Side-chain preferences of a minibinder against the PTS system fructose-specific EIIABC component

A binder for this site on the PTS system fructose-specific EIIABC component must cover exposed leucine and isoleucine side chains while accommodating the histidines and the charges of both signs that lie among them. Covering nonpolar surface is generally favorable, but it also displaces water from neighboring polar groups, which then need new partners. All structures and binding effects described here are computed estimates and have yet to be confirmed by experiment.

Target sequence: MKFSDFIHDKAINATMEATDKEAVIRELVGGLVSSGGLKASDKDEIIQAILKREELGTTGIGRGIAVPHTKHASVSSPVGTVGVSSEGVDFKSLDGEPVQLFFMLISPPDQQSEHLKALENITKKLHDETFCRFLKQSKTADDVQQILTEADDNQFVS

Starting binder sequence: MTIDDKFEDIILAGYAALEKHKEVGIPQYGIEAFFRGISRILEKHPNDPDAAYEKMLKLARETVDYWREEKKRRQ

Predicted starting complex, target first:
């Protein structure tokens, strides 16, 4: 699975302003709504679904990275985006560090296998320190988009 | 928490288990092999996420131990 298969590039936010977990989730879902990746009528339900999932266990997986996600019937295929906060956010991460890099994923409830594959592909790529460093240092959505495109193109090396 | 939620947590916990040992320097192909191992564990335990979780932890310890020994050999 490539990032281009589910990342809504018009929602990419390299200059996040949010300062806590709920604000991050609202800002990222808001960007998906305003750019057409999600319907405005679904906004509040999706935000609450992600927040409820976060209550079951943080998706702040360490090293300044979080993967906020949910399943919601409003999407017919996986939809996601990327956020970067230069100052970092207290996301209650497992290692206690602030989070600078966010991958958000919303999947249809009837596509659990594809949802798990998307999460697996995101998390294994997030062990690549160079990839994460370039994303964290991005200053514009175009910077982020180029890094994701290069990562997708390099996936042809098996 | 549903069974599906528990399987999501196994993937995320697997990531975190290797991150605790970032100093080992596991190469990307070792990370990918670990996650292929998780996928196989989930397939073999479709209705038993607690057993899958314990097998993931065992695989993570084995992965860390293997690459820690590889690091020693390359010094």
């Amino acid at each position: 699975m490539k990032f281009s298969d589910f990342i809504h590039d018009k929602a990419i936010n390299a200059t996040m302003e949010a300062t806590d977990k709920e604000a991050v989730i609202r800002e990222l879902v808001g960007g998906l709504v305003s750019s057409g990746g999600l319907k405005a009528s679904d906004k509040d339900e999706i935000i609450q679904a992600i927040l409820k999932r976060e209550e079951l266990g943080t998706t702040g997986i360490g090293r300044g990275i979080a993967v906020p996600h949910t399943k919601h019937a409003s999407v017919s295929s996986p939809v996601g985006t990327v956020g970067v906060s230069s100052e970092g956010v207290d996301f209650k991460s497992l290692d206690g560090e602030p989070v600078q890099l966010f991958f958000m994923l919303i999947s249809p409830p009837d596509q659990q296998s594809e949802h798990l594959k998307a999460l697996e592909n995101i998390t294994k790529k997030l062990h690549d320190e160079t990839f994460c460093r370039f994303l964290k240092q991005s200053k514009t959505a175009d910077d982020v988009q180029q890094i994701l495109t290069e990562a997708d193109d390099n996936q042809f090396v098996s | 928490m549903t069974i599906d939620d528990k399987f999501e947590d196994i993937i995320l916990a697997g990531y975190a288990a290797l991150e605790k040992h970032k100093e080992v320097g596991i190469p990307q192909y070792g990370i990918e092999a670990f996650f292929r191992g998780i996928s196989r564990i989930l397939e073999k335990h479709p209705n038993d996420p607690d057993a899958a979780y314990e097998k993931m932890l065992k695989l993570a310890r084995e992965t860390v131990d293997y690459w820690r020994e590889e690091k020693k050999r390359r010094q």

The 75-residue minibinder meets the target mainly through two helices. The first runs from target Lys71 and Gln112, past Leu116 and Leu119, toward Arg63 and His127. The second lies along target Glu120, Thr123, Lys124 and His127. Each design below is a variant of the running best, initially the starting binder, and is compared with it.

Design 1. I31L alters an isoleucine in the binder's second helix that rests against target Lys124 and His127. The predicted annotation for I31L is strongly affinity-reducing, and the starting binder stands. No reliable bound arrangement emerges. Because the two side chains are isomers, shape is the likely cause, with leucine's more distal branch perhaps fitting poorly here.

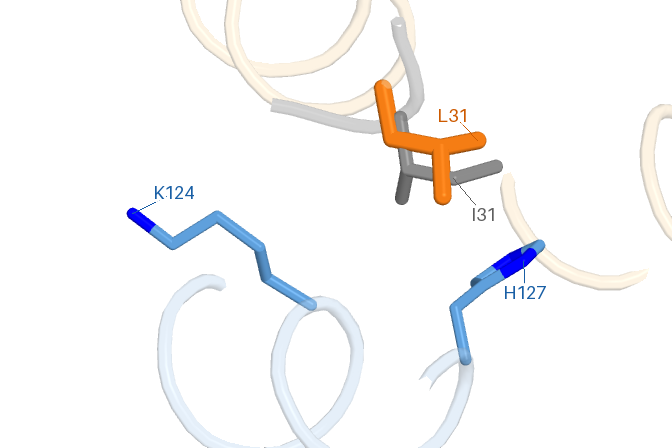
I31L is shown with target Lys124 and His127, with the old side chain in gray, the new one in orange and target residues in blue. Dashes in these pictures mark polar contacts in a single prediction; the description keeps to bonds found in a majority of the models.

Design 2. E32D shortens a glutamate in the binder's second helix that only grazes target Lys124. Predicted binding is enhanced by it, and E32D is carried forward. Binder Asp32 makes the same marginal contact, so the contacts do not explain the gain.

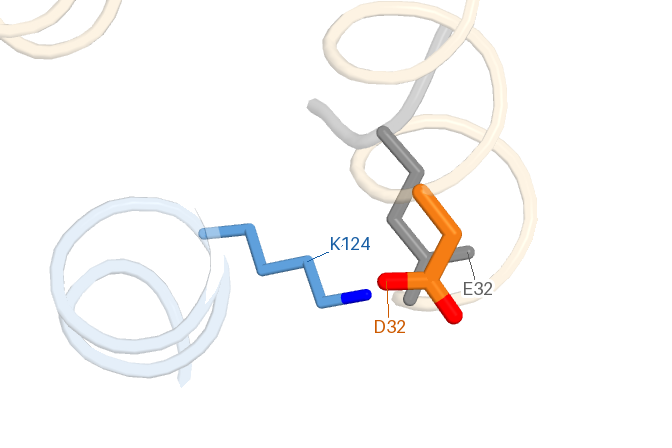
E32D is shown beside target Lys124.

Design 3. K22L and F35V are made together. Binder Lys22, in a loop, lies against the like-charged target Arg63 and forms a salt bridge with Glu129, while binder Phe35, in the second helix, covers target Thr123 and Lys124. The pair renders the binder far less sticky in the prediction and is dropped. The complex cannot be modelled with confidence. Loss of either the salt bridge or the aromatic surface could be responsible.

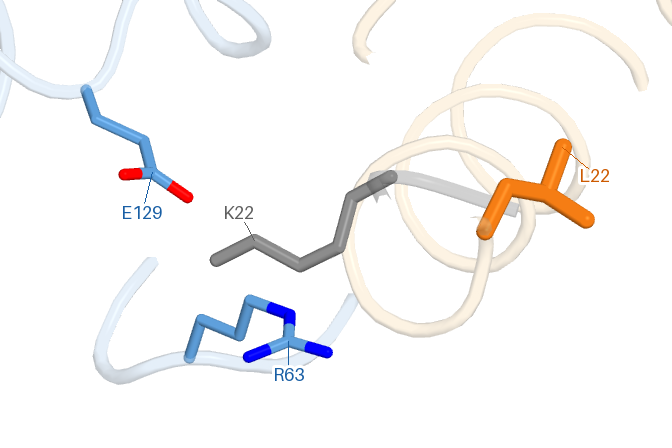
K22L is shown with target Arg63 and Glu129, with the variant laid onto the earlier design's pose.

Design 4. K22E reverses the charge of the same binder lysine, next to target Arg63 and Glu129. The computed annotation is strongly affinity-reducing, so the lysine stays. No dependable pose is obtained. Although glutamate might complement the arginine, the result suggests that pairing with target Glu129 matters more, and an acid would turn that attraction into repulsion.

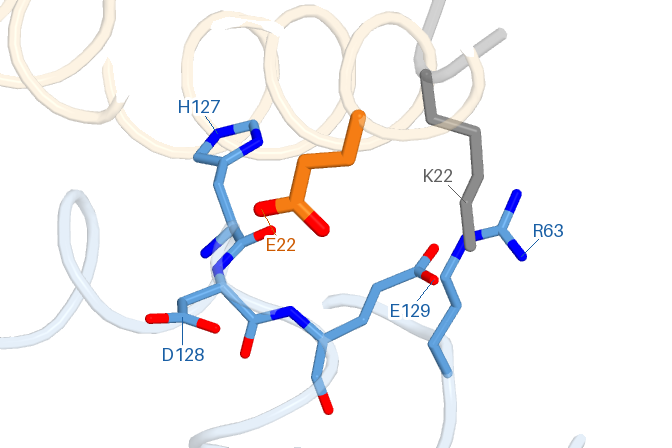
K22E is shown with target Arg63, His127, Asp128 and Glu129.

Design 5. I38R replaces an isoleucine in the binder's second helix that scarcely reaches target Glu120. Modelled binding is diminished by it, and it is not kept. The arginine lies against target Glu120 and hydrogen-bonds to its backbone and to Thr123. However, binder Tyr15 and Gln28 lose hydrogen bonds, and binder Ile31 loses its packing against target Lys124. Accommodating the arginine probably costs more than its new bonds return.

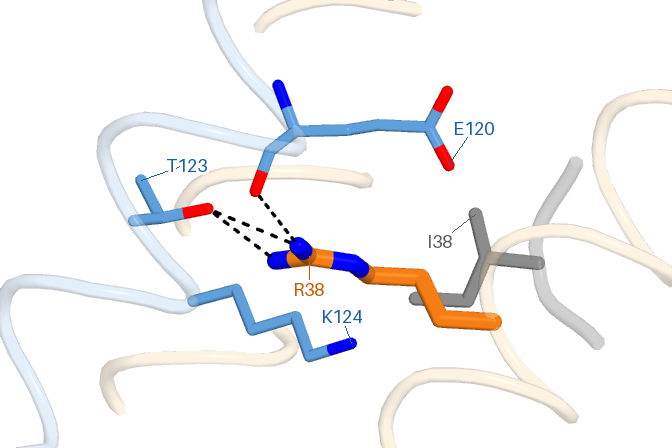
I38R is shown with target Glu120, Thr123 and Lys124.

Design 6. I31S puts a small polar residue where binder Ile31 meets target Lys124 and His127. It is predicted to render the binder less sticky, and isoleucine is retained. The serine hydrogen-bonds to target His127, but the original packing disappears, along with hydrogen bonds from binder Tyr15 and Gln28. A polar contact seems a poor substitute for well-fitted nonpolar bulk here.

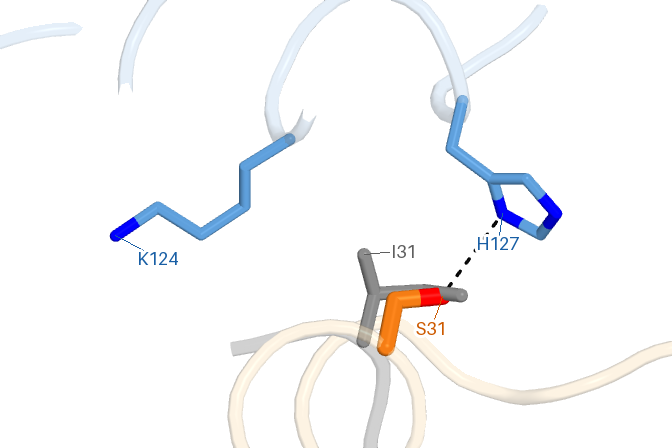
I31S is shown with target Lys124 and His127.

Design 7. I11H and L12K change neighbors in the binder's first helix. Ile11 sits against target Leu116, Leu119, Glu120 and Thr123, while binder Leu12 lightly brushes target Arg53, Ile61, His69 and Thr123. The predicted annotation for the pair is strongly affinity-reducing, and neither is kept. The binder's placement becomes uncertain. Burying a polar ring among leucines and bringing lysine near target Arg53 are both plausible penalties, which this design cannot separate.

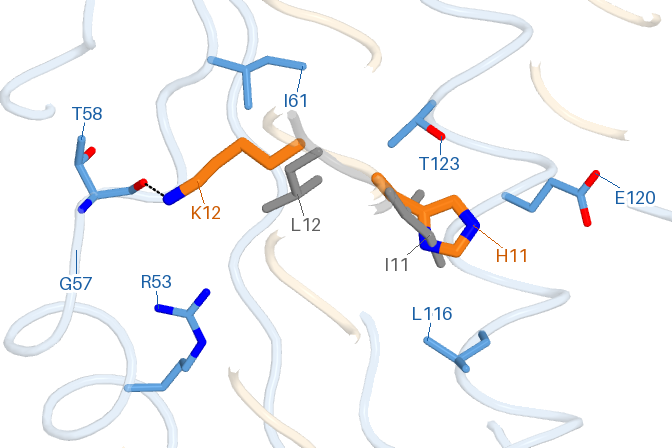
I11H and L12K are shown with target residues including Arg53, Ile61, Leu116, Glu120 and Thr123.

Design 8. Y15F removes the hydroxyl from binder Tyr15, a first-helix residue nestled against target Ile61, Thr123, Leu126 and His127. Predicted binding is essentially unaffected, and tyrosine stays. Phenylalanine preserves the packing and a backbone hydrogen bond with target His127, which also gains contact with binder Leu18 and Phe35. The ring therefore appears to matter more than its hydroxyl.

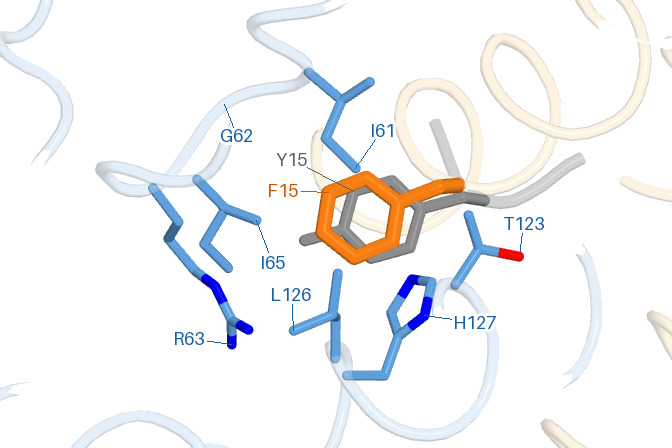
Y15F is shown with target residues including Ile61, Thr123, Leu126 and His127.

Design 9. I11W enlarges binder Ile11, which contacts target Leu116, Leu119, Glu120 and Thr123. In the model it renders the binder much less sticky, and it is discarded. No convincing complex results. Since tryptophan is also hydrophobic, the likely difficulty is that its indole ring is too large for the space against the target helix.

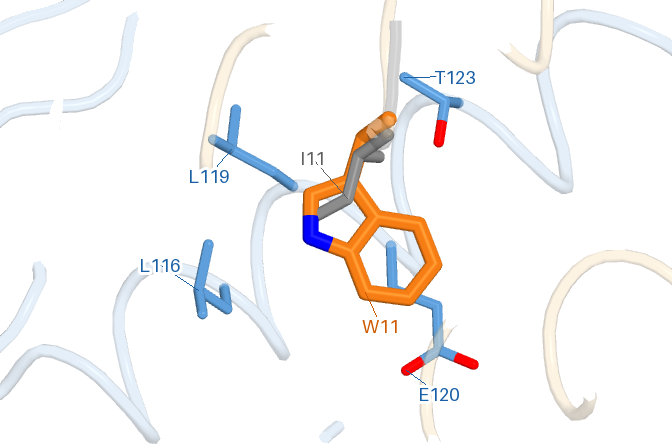
I11W is shown with target Leu116, Leu119, Glu120 and Thr123.

Design 10. F7Q replaces a phenylalanine in the binder's first helix that leans on target Leu116. The computed annotation is strongly affinity-enhancing, and this design becomes the running best. Glutamine keeps the contact with target Leu116 and adds a hydrogen bond to Gln112. It probably suits this boundary between nonpolar and polar surface because its methylene groups can pack while its amide finds a partner.

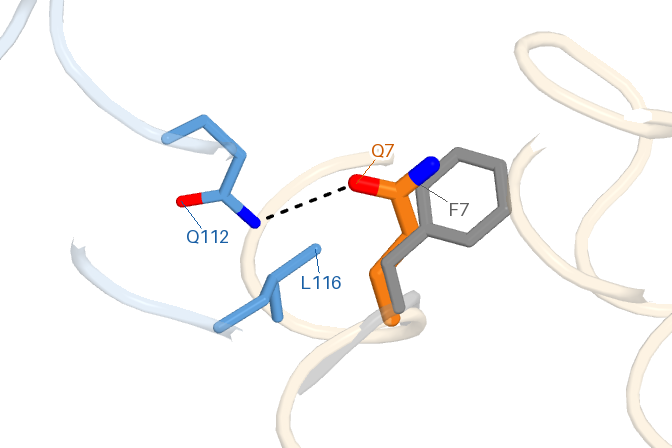
F7Q is shown with target Gln112 and Leu116.

Design 11. D5E and F35Y alter both interface helices. Binder Asp5 only skims target Arg53 and Leu56, whereas binder Phe35 covers target Glu120, Thr123, Lys124 and His127. Predicted binding is enhanced by the pair, and both are carried forward. Binder Glu5 remains peripheral, while Tyr35 gives up target Glu120 and adds a hydrogen bond to His127. That histidine also gains a hydrogen bond from binder Glu19 and loses its backbone bond with binder Tyr15. The new polar contacts may explain the gain, but neither mutation can be credited alone.

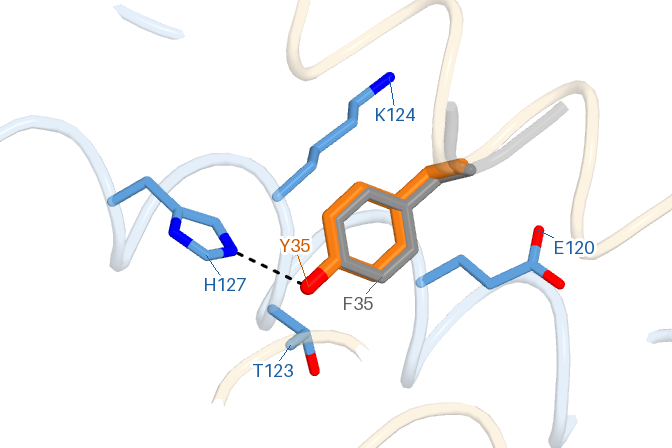
F35Y is shown with target Glu120, Thr123, Lys124 and His127.

Design 12. D4L removes an acid early in the binder's first helix that forms a salt bridge with target Lys71 and contacts Gln112. The binder is predicted to be no more or less sticky, and aspartate remains. Leucine loses the salt bridge but retains the packing and backbone hydrogen bond with target Gln112. This ion pair may contribute little, as is common near solvent.

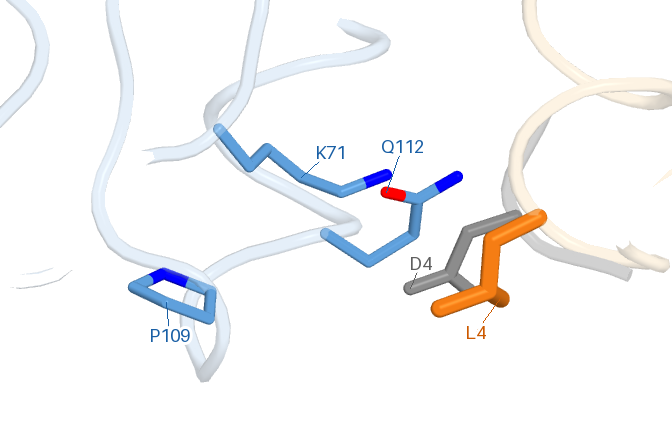
D4L is shown with target Lys71, Pro109 and Gln112.

Design 13. Y15L and L18Y exchange two residues of the binder's first helix. Tyr15 touches target Ile61, Thr123, Leu126 and His127, while binder Leu18 touches only that histidine. The predicted annotation is affinity-reducing, and the exchange is dropped. Both new residues reach target His127, but binder positions 11 and 15 lose target Thr123, and binder Glu19 loses its hold on the histidine. A ring at position 18 apparently cannot replace one at 15, although either mutation could carry the penalty.

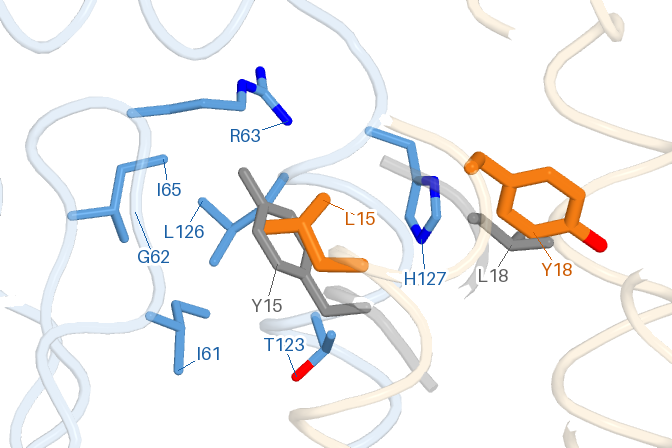
Y15L and L18Y are shown with target residues including Ile61, Thr123, Leu126 and His127.

Design 14. R36Q neutralizes an arginine in the binder's second helix that has no persistent contact with the target. Computed binding is essentially unaffected, and the running best stands. Glutamine likewise finds no partner, consistent with a position outside the interface.

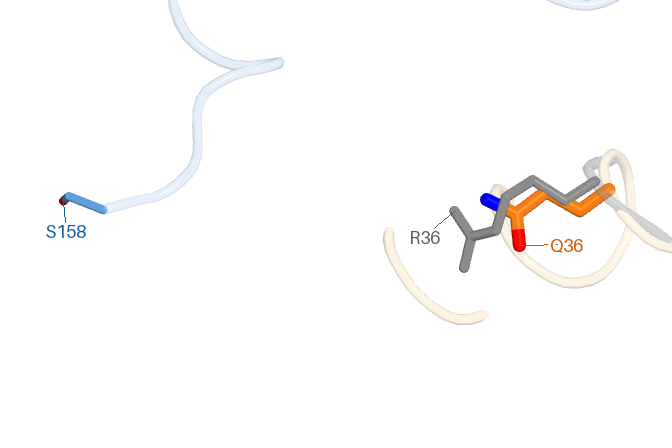
R36Q is shown with target Ser158.

Design 15. E8L is combined with I31P. Binder Glu8, in the first helix, forms a salt bridge with target Lys71, hydrogen-bonds to His115 and touches Leu119, while binder Ile31 rests on target Lys124 and His127. The pair is expected to render the binder far less sticky and is discarded. No trustworthy pose is found. Leucine cannot make the acid's polar bonds, and proline may distort the second helix, so either could account for the loss.

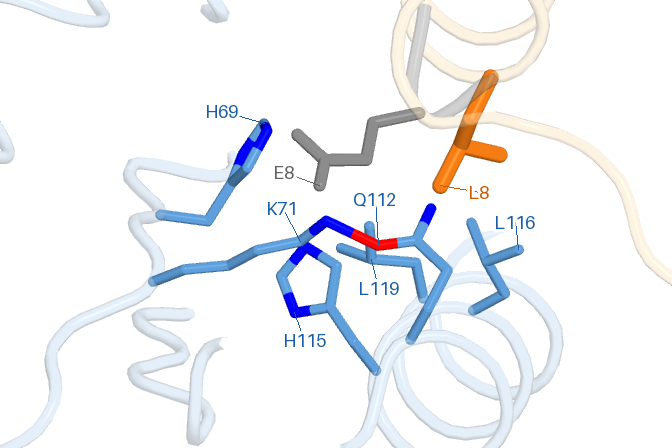
E8L is shown with target residues including His69, Lys71, His115 and Leu119.

Design 16. E8D and Y15F shorten the binder acid paired with target Lys71 and His115 and remove the hydroxyl from the ring beside target Ile61 and Leu126. The predicted annotation is affinity-neutral, and neither is adopted. Binder Asp8 keeps both polar partners and adds a hydrogen bond to target Gln112, while binder Phe15 packs as before. Binder Asp4 loses its salt bridge. Retaining the carboxylate at position 8 and the ring at 15 seems sufficient.

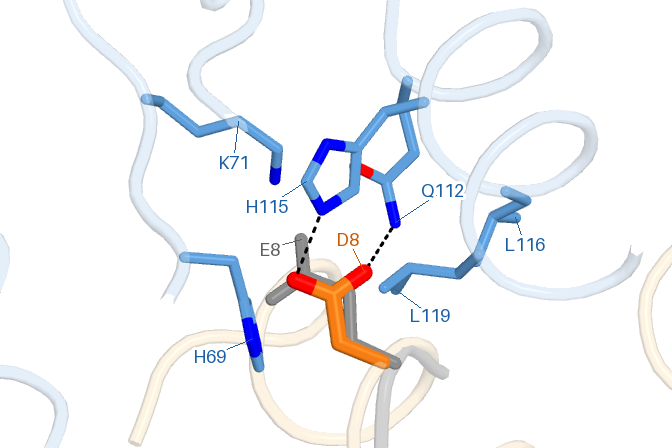
E8D is shown with target residues including His69, Lys71, Gln112 and His115.

Design 17. I31M places an unbranched side chain where binder Ile31 contacts target Lys124 and His127. Modelled binding is about the same, and isoleucine is kept. Methionine retains only the histidine contact. Its flexibility may let it supply the nonpolar bulk that serine lacks while avoiding the awkward fit inferred for leucine.

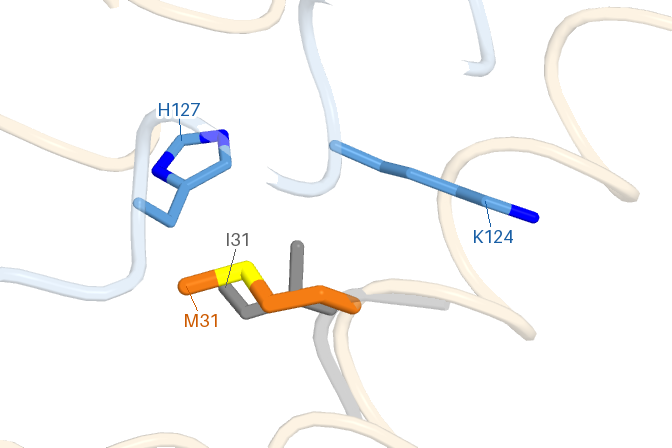
I31M is shown with target Lys124 and His127.

Design 18. L18R and S39K add positive charge to the binder. Leu18 lies on target His127, and binder Ser39, in the second helix, hydrogen-bonds to target Glu120. Together they render the binder less sticky in the prediction and are not retained. The arginine still touches the histidine but approaches target Arg63, while the lysine only grazes target Lys117 and Glu120. Despite some new contacts elsewhere, binder Ile11 and Tyr15 lose part of their packing. Repulsion, the missing serine bond and looser packing may all contribute.

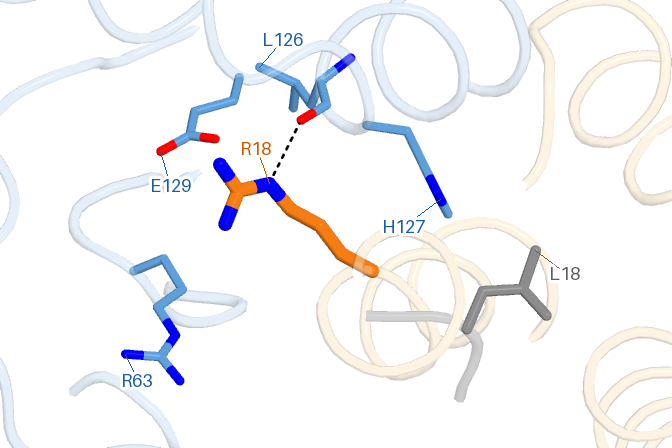
L18R is shown with target Arg63, Leu126, His127 and Glu129, with the old binder laid onto the new pose.

Design 19. I38N introduces an amide at binder Ile38, which makes no lasting target contact in the running best. The computed annotation is affinity-neutral, and the mutation is not adopted. Asparagine also stays clear of the target. Binder Tyr35 gains hydrogen bonds to target Thr123, while binder Ile11 loses that residue and Gln28 loses its bond to target Lys124, changes that may roughly cancel.

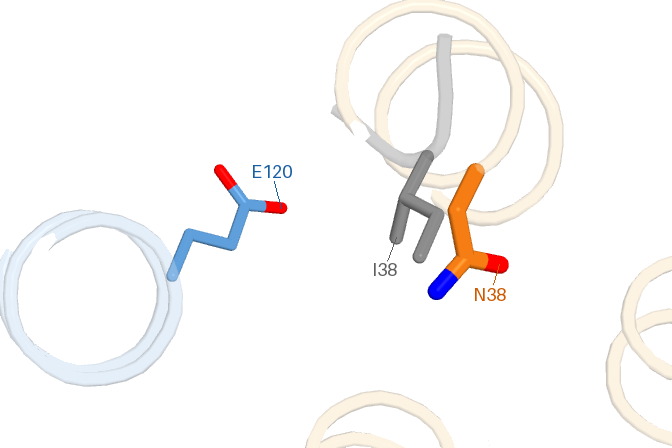
I38N is shown beside target Glu120.

The best design overall is design 11, which carries D5E, F7Q, E32D and F35Y. Its predicted binding is far better than that of the starting binder, and its interface is modelled with confidence.

Final binder sequence: MTIDEKQEDIILAGYAALEKHKEVGIPQYGIDAFYRGISRILEKHPNDPDAAYEKMLKLARETVDYWREEKKRRQ

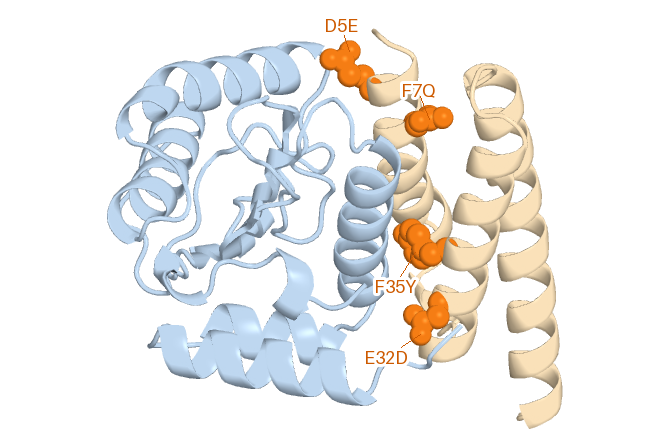
The whole final complex is shown with the target in pale blue, the binder in pale orange and the side chains that differ from the start as orange spheres.

The predictions favor a closely fitted nonpolar center. Binder position 11 suits isoleucine against target Leu116 and Leu119, and position 15 suits tyrosine or phenylalanine against target Ile61, Thr123, Leu126 and His127. Beside that histidine, binder position 31 accepts isoleucine or methionine. The favored designs also keep an aromatic ring at binder position 35, although the advantage of tyrosine is seen only together with D5E.

Around this center, the predictions favor matched polar groups: binder Gln7 for target Gln112, an acid at binder position 8 for target Lys71 and His115, and binder Lys22 for target Glu129. Binder Ser39 may be worth keeping for target Glu120, and aspartate is preferred at binder position 32 for reasons the contacts leave open. Binder Asp9 and Glu19 pair with target Arg53 and Arg63, respectively, but their importance is untested. The binder tolerates D4L, R36Q and I38N.

On the binder, the predictions argue against tryptophan at position 11, an acid at 22, leucine or serine at 31 and arginine at 38. With less certainty, because the evidence comes from paired mutations, they also discourage polar residues at 11 and 12, added positive charge at 18 and 39, proline at 31, and removal of the acid at 8 or the rings at 15 and 35.